# Meeting a greasy helix ringed by charge

How does a small protein grip a surface that is oily in the middle and charged at the edges? That is the problem posed by this target, a DUF2849 domain-containing protein from Paracoccaceae. Its helices offer V43, I44, M47, W48 and I51, which want apolar company. Nearby stand acidic D25 and D41 and basic R28, which want opposite charges.

The binder is a nanobody, which reaches its target mainly through three loops, CDR1 to CDR3. Everything here, structures and outcomes alike, is computed; nothing has been measured. Residues are numbered sequentially along each chain.

Target sequence: MSRKFIPGVISANDLREGHVVYMNDAGRWVLRLSDAAYLDDPVIAEMWLSIANAQTDRVVGAYLAPATLGPNGPEPAHFREAFRASGPSIEIPGS

Starting binder, the first baseline: DVQLVESGGGLVQPGGSLRLSCAASESSFSLYMMAWYRQGPGEQRELVAVITYDGIARYADSVKGRFTISRDNAKNMVYLLMSNLRPEDTAVYYCNRNRRPPWGQGTQVTVSS

Predicted starting complex, target first:
Amino acid sequence: MSRKFIPGVISANDLREGHVVYMNDAGRWVLRLSDAAYLDDPVIAEMWLSIANAQTDRVVGAYLAPATLGPNGPEPAHFREAFRASGPSIEIPGS
Amino acid sequence: DVQLVESGGGLVQPGGSLRLSCAASESSFSLYMMAWYRQGPGEQRELVAVITYDGIARYADSVKGRFTISRDNAKNMVYLLMSNLRPEDTAVYYCNRNRRPPWGQGTQVTVSS
């Protein structure tokens, strides 16, 4: 089964705090999707994911999250990633 | 803007060692994951090794156990220590940040069989 590579960012959850984090161009974990490194090469993305997976004392659940590159950095590719980028809870209208 | 100057290449026999250096012209070096790439004659440029700002390194399978990437952020330097060299390691070696232009001139490594 062939799969098309989908560009994105490395995302994970902080081991201690549980919040969403992203890997930036230095290999440092940051809070904002727009500060993440945009990965559009599958070989580079695999290597960066391997780096993320080695940091079991810092993060859990590292994966390549689909993203598009906007004028101010990476943006969510679809609603699930937008929901995740806005934090652990989203205000429910009328609640 | 950053300029990258690779050095330390040369002609070596199989089994030999070389240490490549990469000097950056600007102090923002620590803001980037750095990598070594190589390109043999008629080949595409391939990723060889990568290192994070704080020293976490990963390697292509073809060089694991033989090559070591390191960095000195105070000196804006990245190094590639190459051991047990093989003829297939013959290439021009480049350092770079996530395949971003501009590329330096590279440094030639030739391993004669």

In the starting model, the binder's M33, L47, V50 and R58 cover the helices, Y53 lies along A26 to R28, and R99 pairs with D41.

## CDR1 and its edge

Is F29Y likely to make the binder stickier toward the target? No, the prediction is much less sticky, and the baseline stays. F29 sits in CDR1 without any lasting contact to the target. Y29 adds only a polar hydroxyl, yet the model no longer settles on a trustworthy placement. With no contact to compare, the size of the loss goes unexplained.

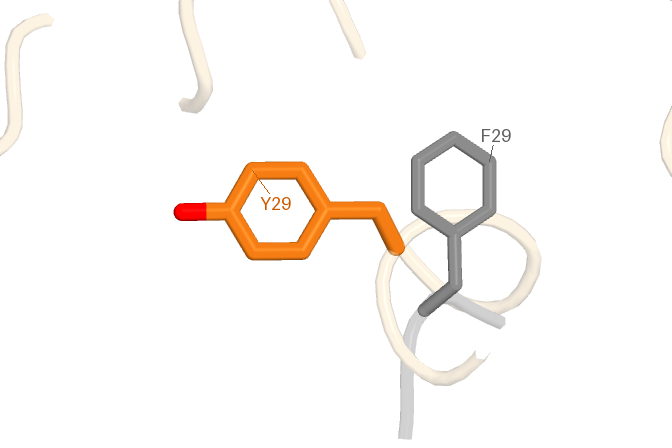
Close-up of F29Y, with the old side chain in gray and the new one in orange; no target residue is close enough to be drawn. These views use one predicted model apiece and draw its polar contacts as dashes; the description keeps to bonds found in a majority of the models.

Does Y32G cost us anything in binding to the target? Yes, binding is predicted to be lost, so the baseline is kept. Y32, also in CDR1, only grazes the target's D25 and A26, and G32 does the same. The changes appear nearby: M33 stops packing on A26 and I51, and Y53 leaves G27, while N98 gains a hydrogen bond to the backbone of Y38. Glycine's flexibility may loosen the loop that holds M33.

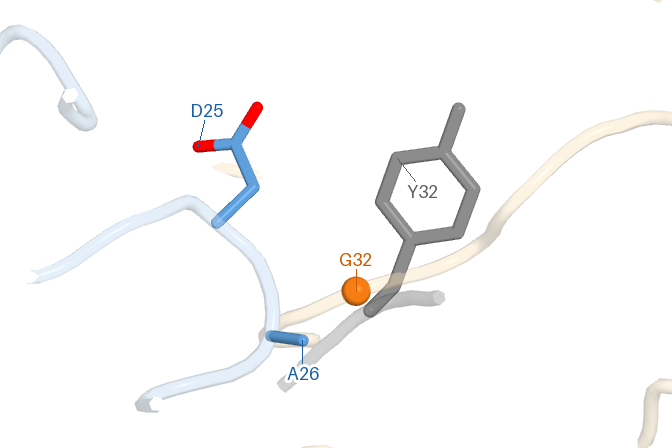
Close-up of Y32G beside the target's D25 and A26.

## All three loops at once

Does S30R+I56T+R99I leave the binding affinity of the binder intact? No, predicted affinity drops sharply, and the baseline is unchanged. S30 merely brushes A26, I56 in CDR2 packs on Q55, and R99 in CDR3 forms a salt bridge with D41 while covering I44. The new model gives no dependable contacts. I99 cannot pair with an acid, which may contribute, but three mutations together leave the blame undivided.

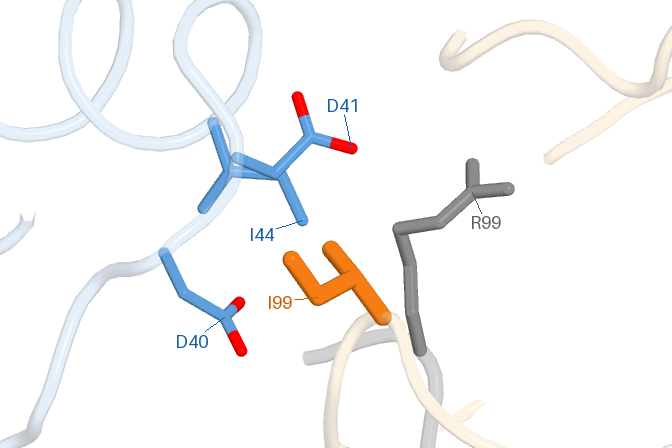
Close-up of R99I, laid onto the earlier design's pose, with the target's D40, D41 and I44.

Estimate whether F29Y+Y32G+R58A improves, impairs, or maintains binding. It likely improves binding, and this candidate becomes the baseline. The binder's R58, in CDR2, packs on M47, S50 and I51 and hydrogen-bonds to S50. A58 keeps only M47 and I51. Meanwhile D54 trades a salt bridge with the target's own R58 for one with R28, and M33 reaches G27. The small, uncharged A58 may suit this apolar patch better, though the trio is not separated here.

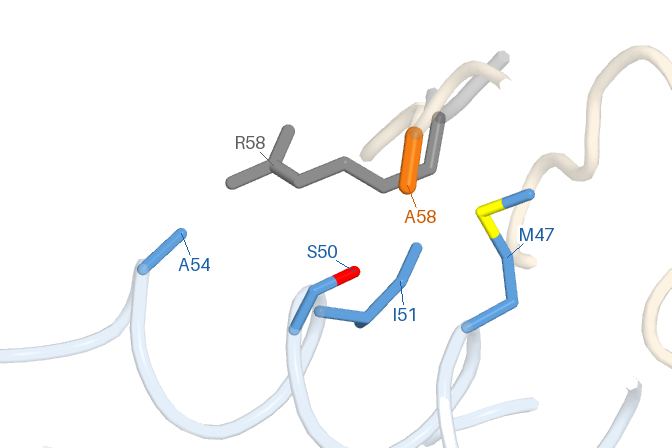
Close-up of R58A with the target's M47, S50, I51 and A54.

## CDR2 against the helix and strand

Assume I56L were introduced. Is binding to the target predicted to drop? No, it is predicted to rise, and L56 joins the baseline. This CDR2 position packs on I51 and Q55 both before and after. The two side chains are equally greasy and differ only in where they branch, so leucine may simply fit better; the contact list itself shows no difference.

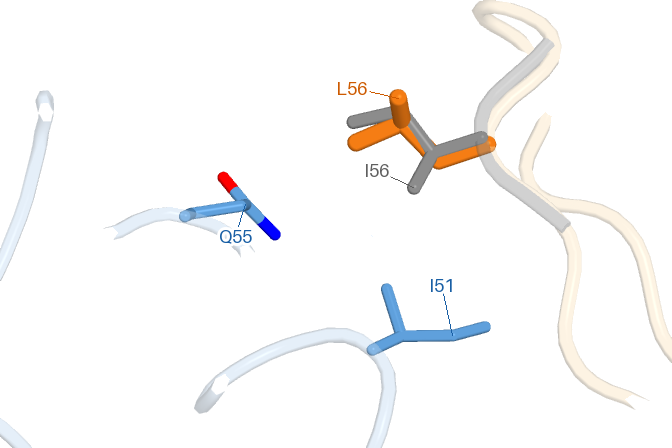
Close-up of I56L with the target's I51 and Q55.

Gain, loss or no change from Y53H+Y59H? A loss, by prediction, and the baseline holds. Y53's backbone hydrogen-bonds with the backbone of A26, while its side chain covers A26 and R28. H53 keeps the backbone bond and A26 but swaps packing on R28 for a hydrogen bond. Y59 and H59 both just graze M47. R100 in CDR3 also loses its salt bridge with D40. Histidine's smaller, more polar ring may cover R28 less well, but the pair was changed together.

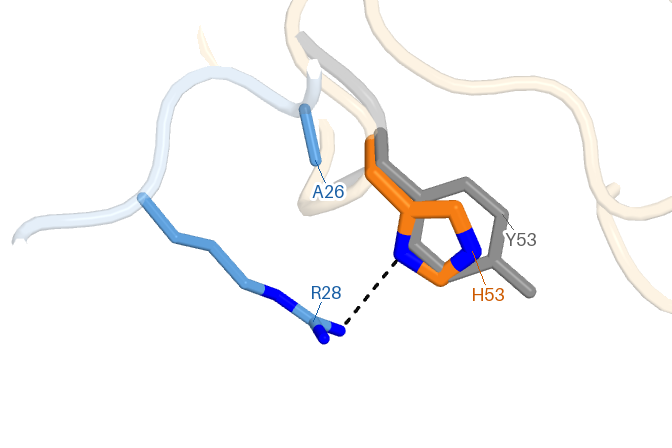
Close-up of Y53H with the target's A26 and R28.

Is L31A+V50A likely to make the binder stickier toward the target? No, stickiness is likely unchanged, so the baseline is not replaced. L31, in CDR1, has only a faint touch on A26, and A31 keeps it. V50, at the start of CDR2, packs on M47, as does A50. L56 lets go of I51 while R99 picks up V43. Alanine is still apolar, which may be enough beside M47.

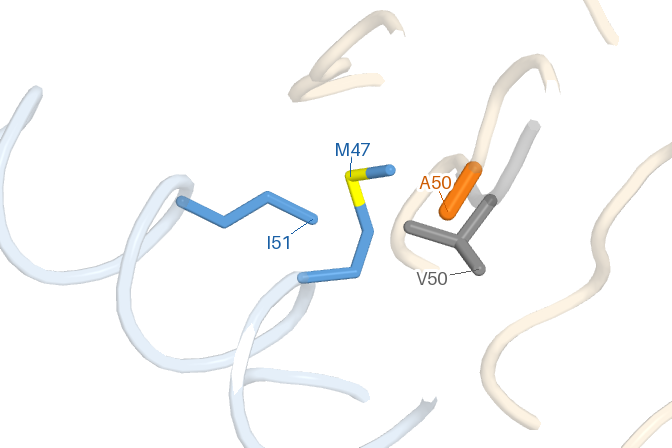
Close-up of V50A with the target's M47 and I51.

## M33 and D54 at the centre

Does M33W+D54Y cost us anything in binding to the target? Yes, a large loss is predicted, and the baseline stands. M33, in CDR1, shares a backbone hydrogen bond with D25 and packs on A26, G27 and W48; D54, in CDR2, forms a salt bridge with R28. No reliable arrangement emerges for W33 or Y54. Tryptophan may be too bulky here, and tyrosine lacks the charge to pair with R28, but the two effects cannot be told apart.

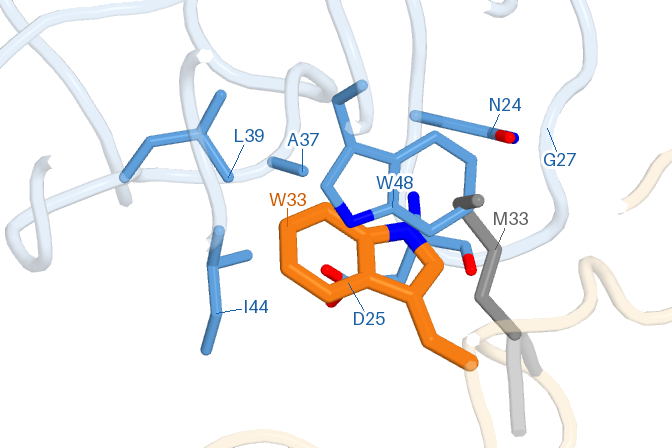
Close-up of M33W with target residues including D25, G27, I44 and W48.

Does D54E leave the binding affinity of the binder intact? No, affinity is expected to drop, and D54 remains in the baseline. E54 keeps the negative charge and the salt bridge with R28. Elsewhere, M33 loses its backbone bond with D25 though it gains I51, L47 leaves V43, and T52 leaves G27. The longer side chain may push its neighbours out of place.

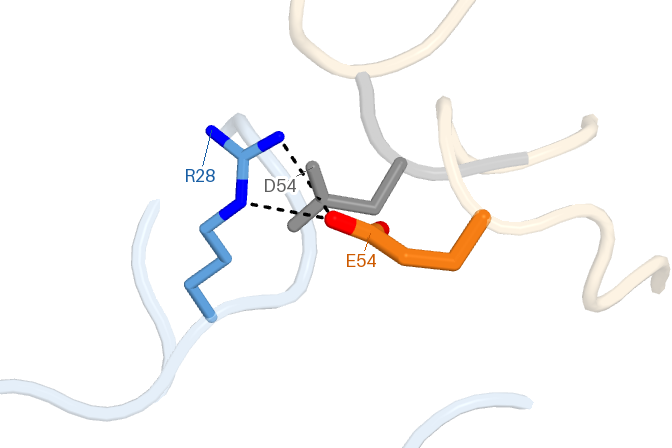
Close-up of D54E with the target's R28.

Estimate whether M33Y+A57F+R100N improves, impairs, or maintains binding. It likely impairs binding badly; the baseline does not move. Y33 keeps the backbone bond with D25 and the packing on W48 but loses A26 and G27. F57, like A57, barely meets I51. N100 has no charge to hold D40 as R100 did, and Y53 loses its backbone bond with A26. Tyrosine's rigid ring may replace flexible methionine poorly, though the three mutations share the result.

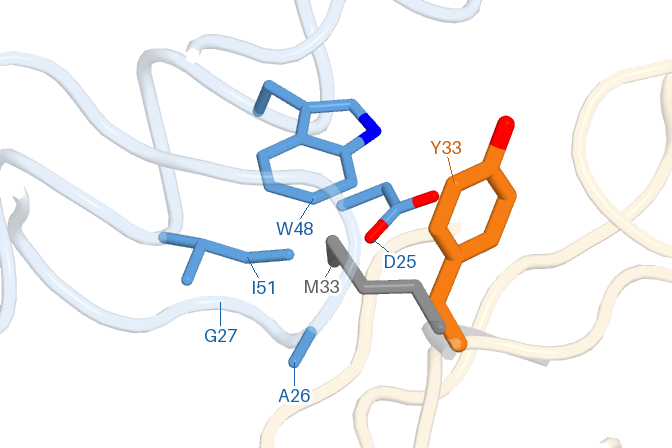
Close-up of M33Y with the target's D25, A26, G27, W48 and I51.

## The CDR2 ridge and its neighbours

Assume Y53N were introduced. Is binding to the target predicted to drop? Yes, it is predicted to drop steeply, leaving the baseline as it was. Y53 covers A26 and R28 with a broad ring; for N53 the model finds no pose worth trusting. Asparagine is short and polar, so it probably offers too little surface for that job. Here the mutation stands alone, so the predicted loss belongs to it.

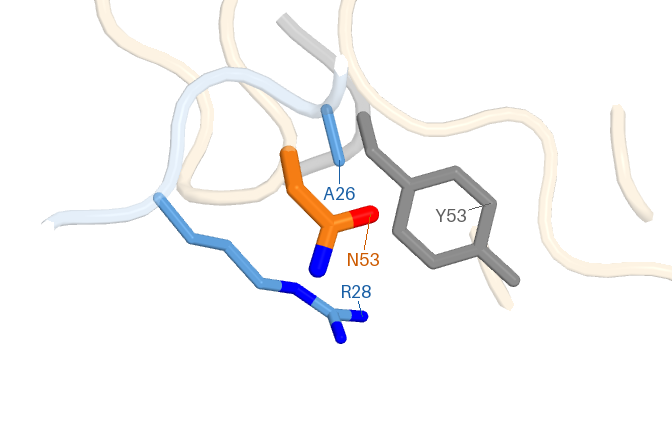
Close-up of Y53N with the target's A26 and R28.

Gain, loss or no change from M33L+A58Q? A large loss is predicted, and neither mutation is carried forward. M33 packs on A26, G27 and W48, while A58 rests on M47 and I51. The new contacts cannot be read with confidence. Q58 brings a larger, polar side chain to an apolar patch, a plausible problem, but L33 may share the fault.

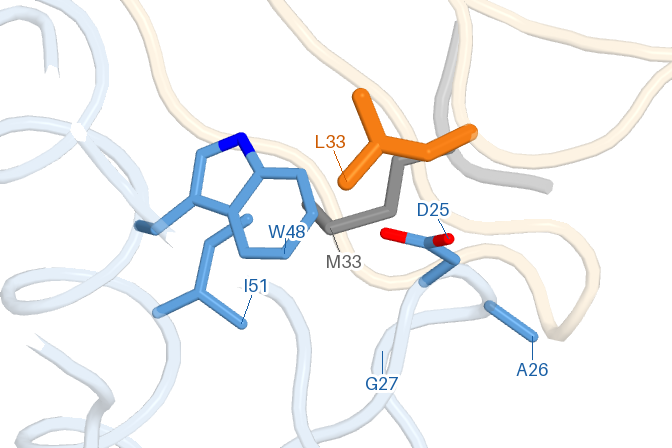
Close-up of M33L, laid onto the earlier design's pose, with the target's D25, A26, G27, W48 and I51.

Is A57L+A58L+R99Y likely to make the binder stickier toward the target? No, it is likely far less sticky, and the baseline persists. A57 lightly touches I51, A58 packs on M47 and I51, and R99 pairs with D41 while packing on I44. The replacements yield no settled interface. Y99 gives up the positive charge facing D41, and two leucines add bulk in CDR2; any of these could matter.

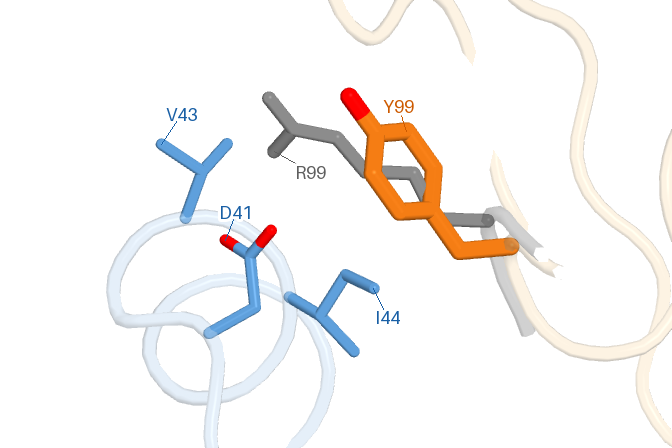
Close-up of R99Y, laid onto the earlier design's pose, with the target's D41, V43 and I44.

Does A58R cost us anything in binding to the target? Yes, the predicted cost is large, so A58 stays. R58 packs on M47 and I51 as alanine does, then adds S50 and hydrogen bonds to that residue's side chain and backbone. The contacts alone would suggest a gain. Perhaps placing a charged side chain against an apolar patch costs more than the new bonds return. As a single mutation, this isolates the preference for alanine in this baseline.

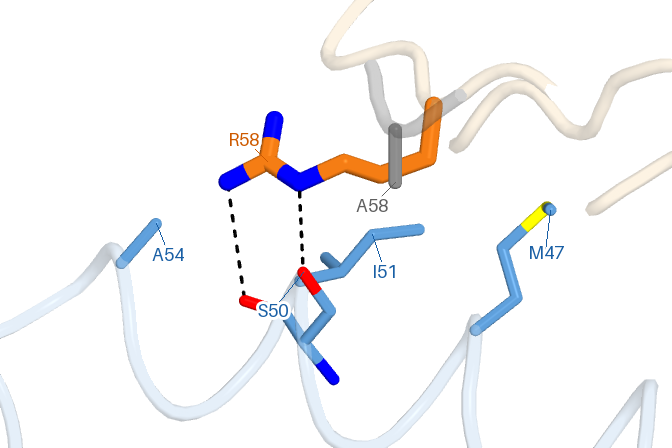
Close-up of A58R with the target's M47, S50, I51 and A54.

## From the centre out to CDR3

Does M33T+T52V leave the binding affinity of the binder intact? No, affinity is predicted to fall far, and the baseline survives. M33 covers A26, G27 and W48; T52, in CDR2, packs on G27 and I51. The model commits to no clear pose for the pair. T33 is shorter and more polar, so it may leave W48 poorly covered, but the share due to V52 is unknown.

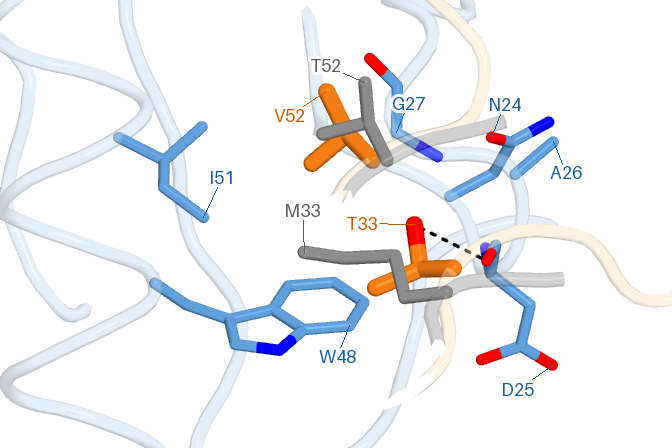
Close-up of M33T and T52V with target residues including D25, A26, G27, W48 and I51.

Estimate whether Y53I+R99K improves, impairs, or maintains binding. It likely improves binding, and both mutations enter the baseline. I53 keeps the backbone bond with A26 and the packing on A26 and R28. K99 keeps the salt bridge with D41 and the packing on I44, though R100 loses its bridge to D40. Apolar bulk at 53 and positive charge at 99 are both preserved, which may explain why the swaps are tolerated; the contacts do not show where the gain arises.

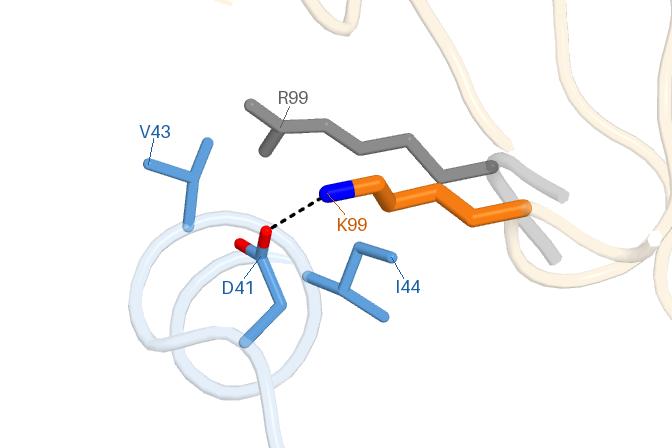
Close-up of R99K with the target's D41, V43 and I44.

Assume T52Y+R97K were introduced. Is binding to the target predicted to drop? Yes, a large drop is predicted, and the baseline is retained. T52 packs on G27 and I51, and R97, in CDR3, forms a salt bridge with D25. Neither replacement gets a dependable placement. K97 is still positive, so the much larger Y52 may be the heavier burden, but the pair leaves this open.

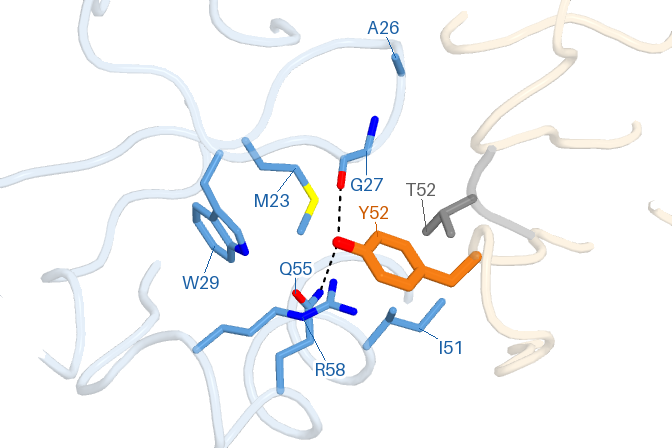
Close-up of T52Y with target residues including A26, G27, I51 and Q55.

## Back to CDR1

Gain, loss or no change from G32N? No change is predicted, and G32 keeps its place in the baseline. G32 hardly meets D25 and A26, whereas N32 packs on D25. That extra contact brings no predicted benefit, perhaps because a neutral side chain offers D25 no opposite charge.

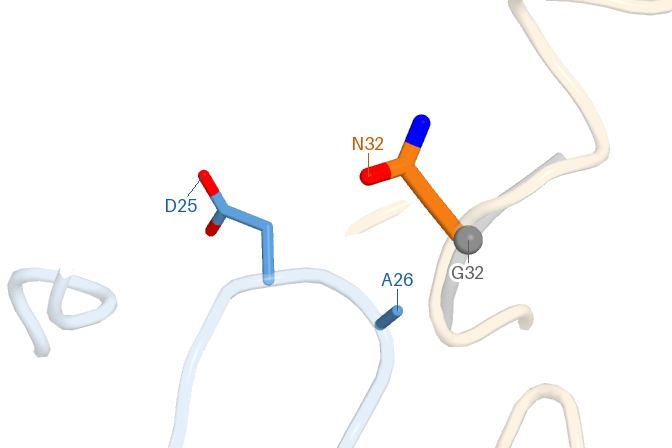
Close-up of G32N with the target's D25 and A26.

## The whole interface

The best design overall is the baseline that carries F29Y, Y32G, I53, L56, A58 and K99. It is predicted to bind far better than the starting binder, with a confidently modelled interface.

Final binder: DVQLVESGGGLVQPGGSLRLSCAASESSYSLGMMAWYRQGPGEQRELVAVITIDGLAAYADSVKGRFTISRDNAKNMVYLLMSNLRPEDTAVYYCNRNKRPPWGQGTQVTVSS

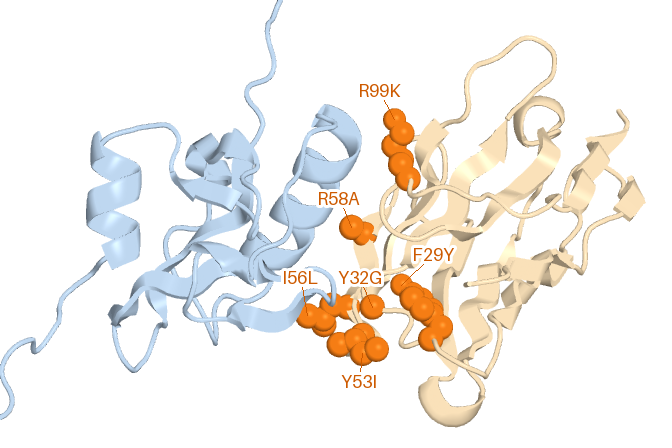
The whole final complex, with the target in pale blue, the binder in pale orange and the side chains that differ from the start as orange spheres.

## What this target wants from a binder

The predictions favor apolar side chains over the helices: L47 and V50 by M47, and L56 by I51. Position 50 appears to tolerate alanine. At 58, they favor small, uncharged alanine; arginine alone is predicted to cost a great deal despite its added contacts, and larger glutamine and leucine appear only in losing combinations.

Position 53 wants apolar surface over A26 and R28. Isoleucine serves in an improved pair, while asparagine alone is a large predicted loss. M33 and T52 are best left alone: every candidate that changes either is predicted to be much worse, although none tests either by itself.

Charge belongs at the rim. Aspartate at 54 suits R28 better than the longer glutamate. A positive residue at 99 suits D41, with lysine in an improved pair and uncharged replacements only in losing groups. R97 faces D25 and is worth keeping, though its own contribution is untested. The R100 bridge to D40 seems dispensable, since the final design lacks it.

Avoid, above all, judging a mutation by its contact count. A58R and G32N both add contacts, and neither is predicted to help.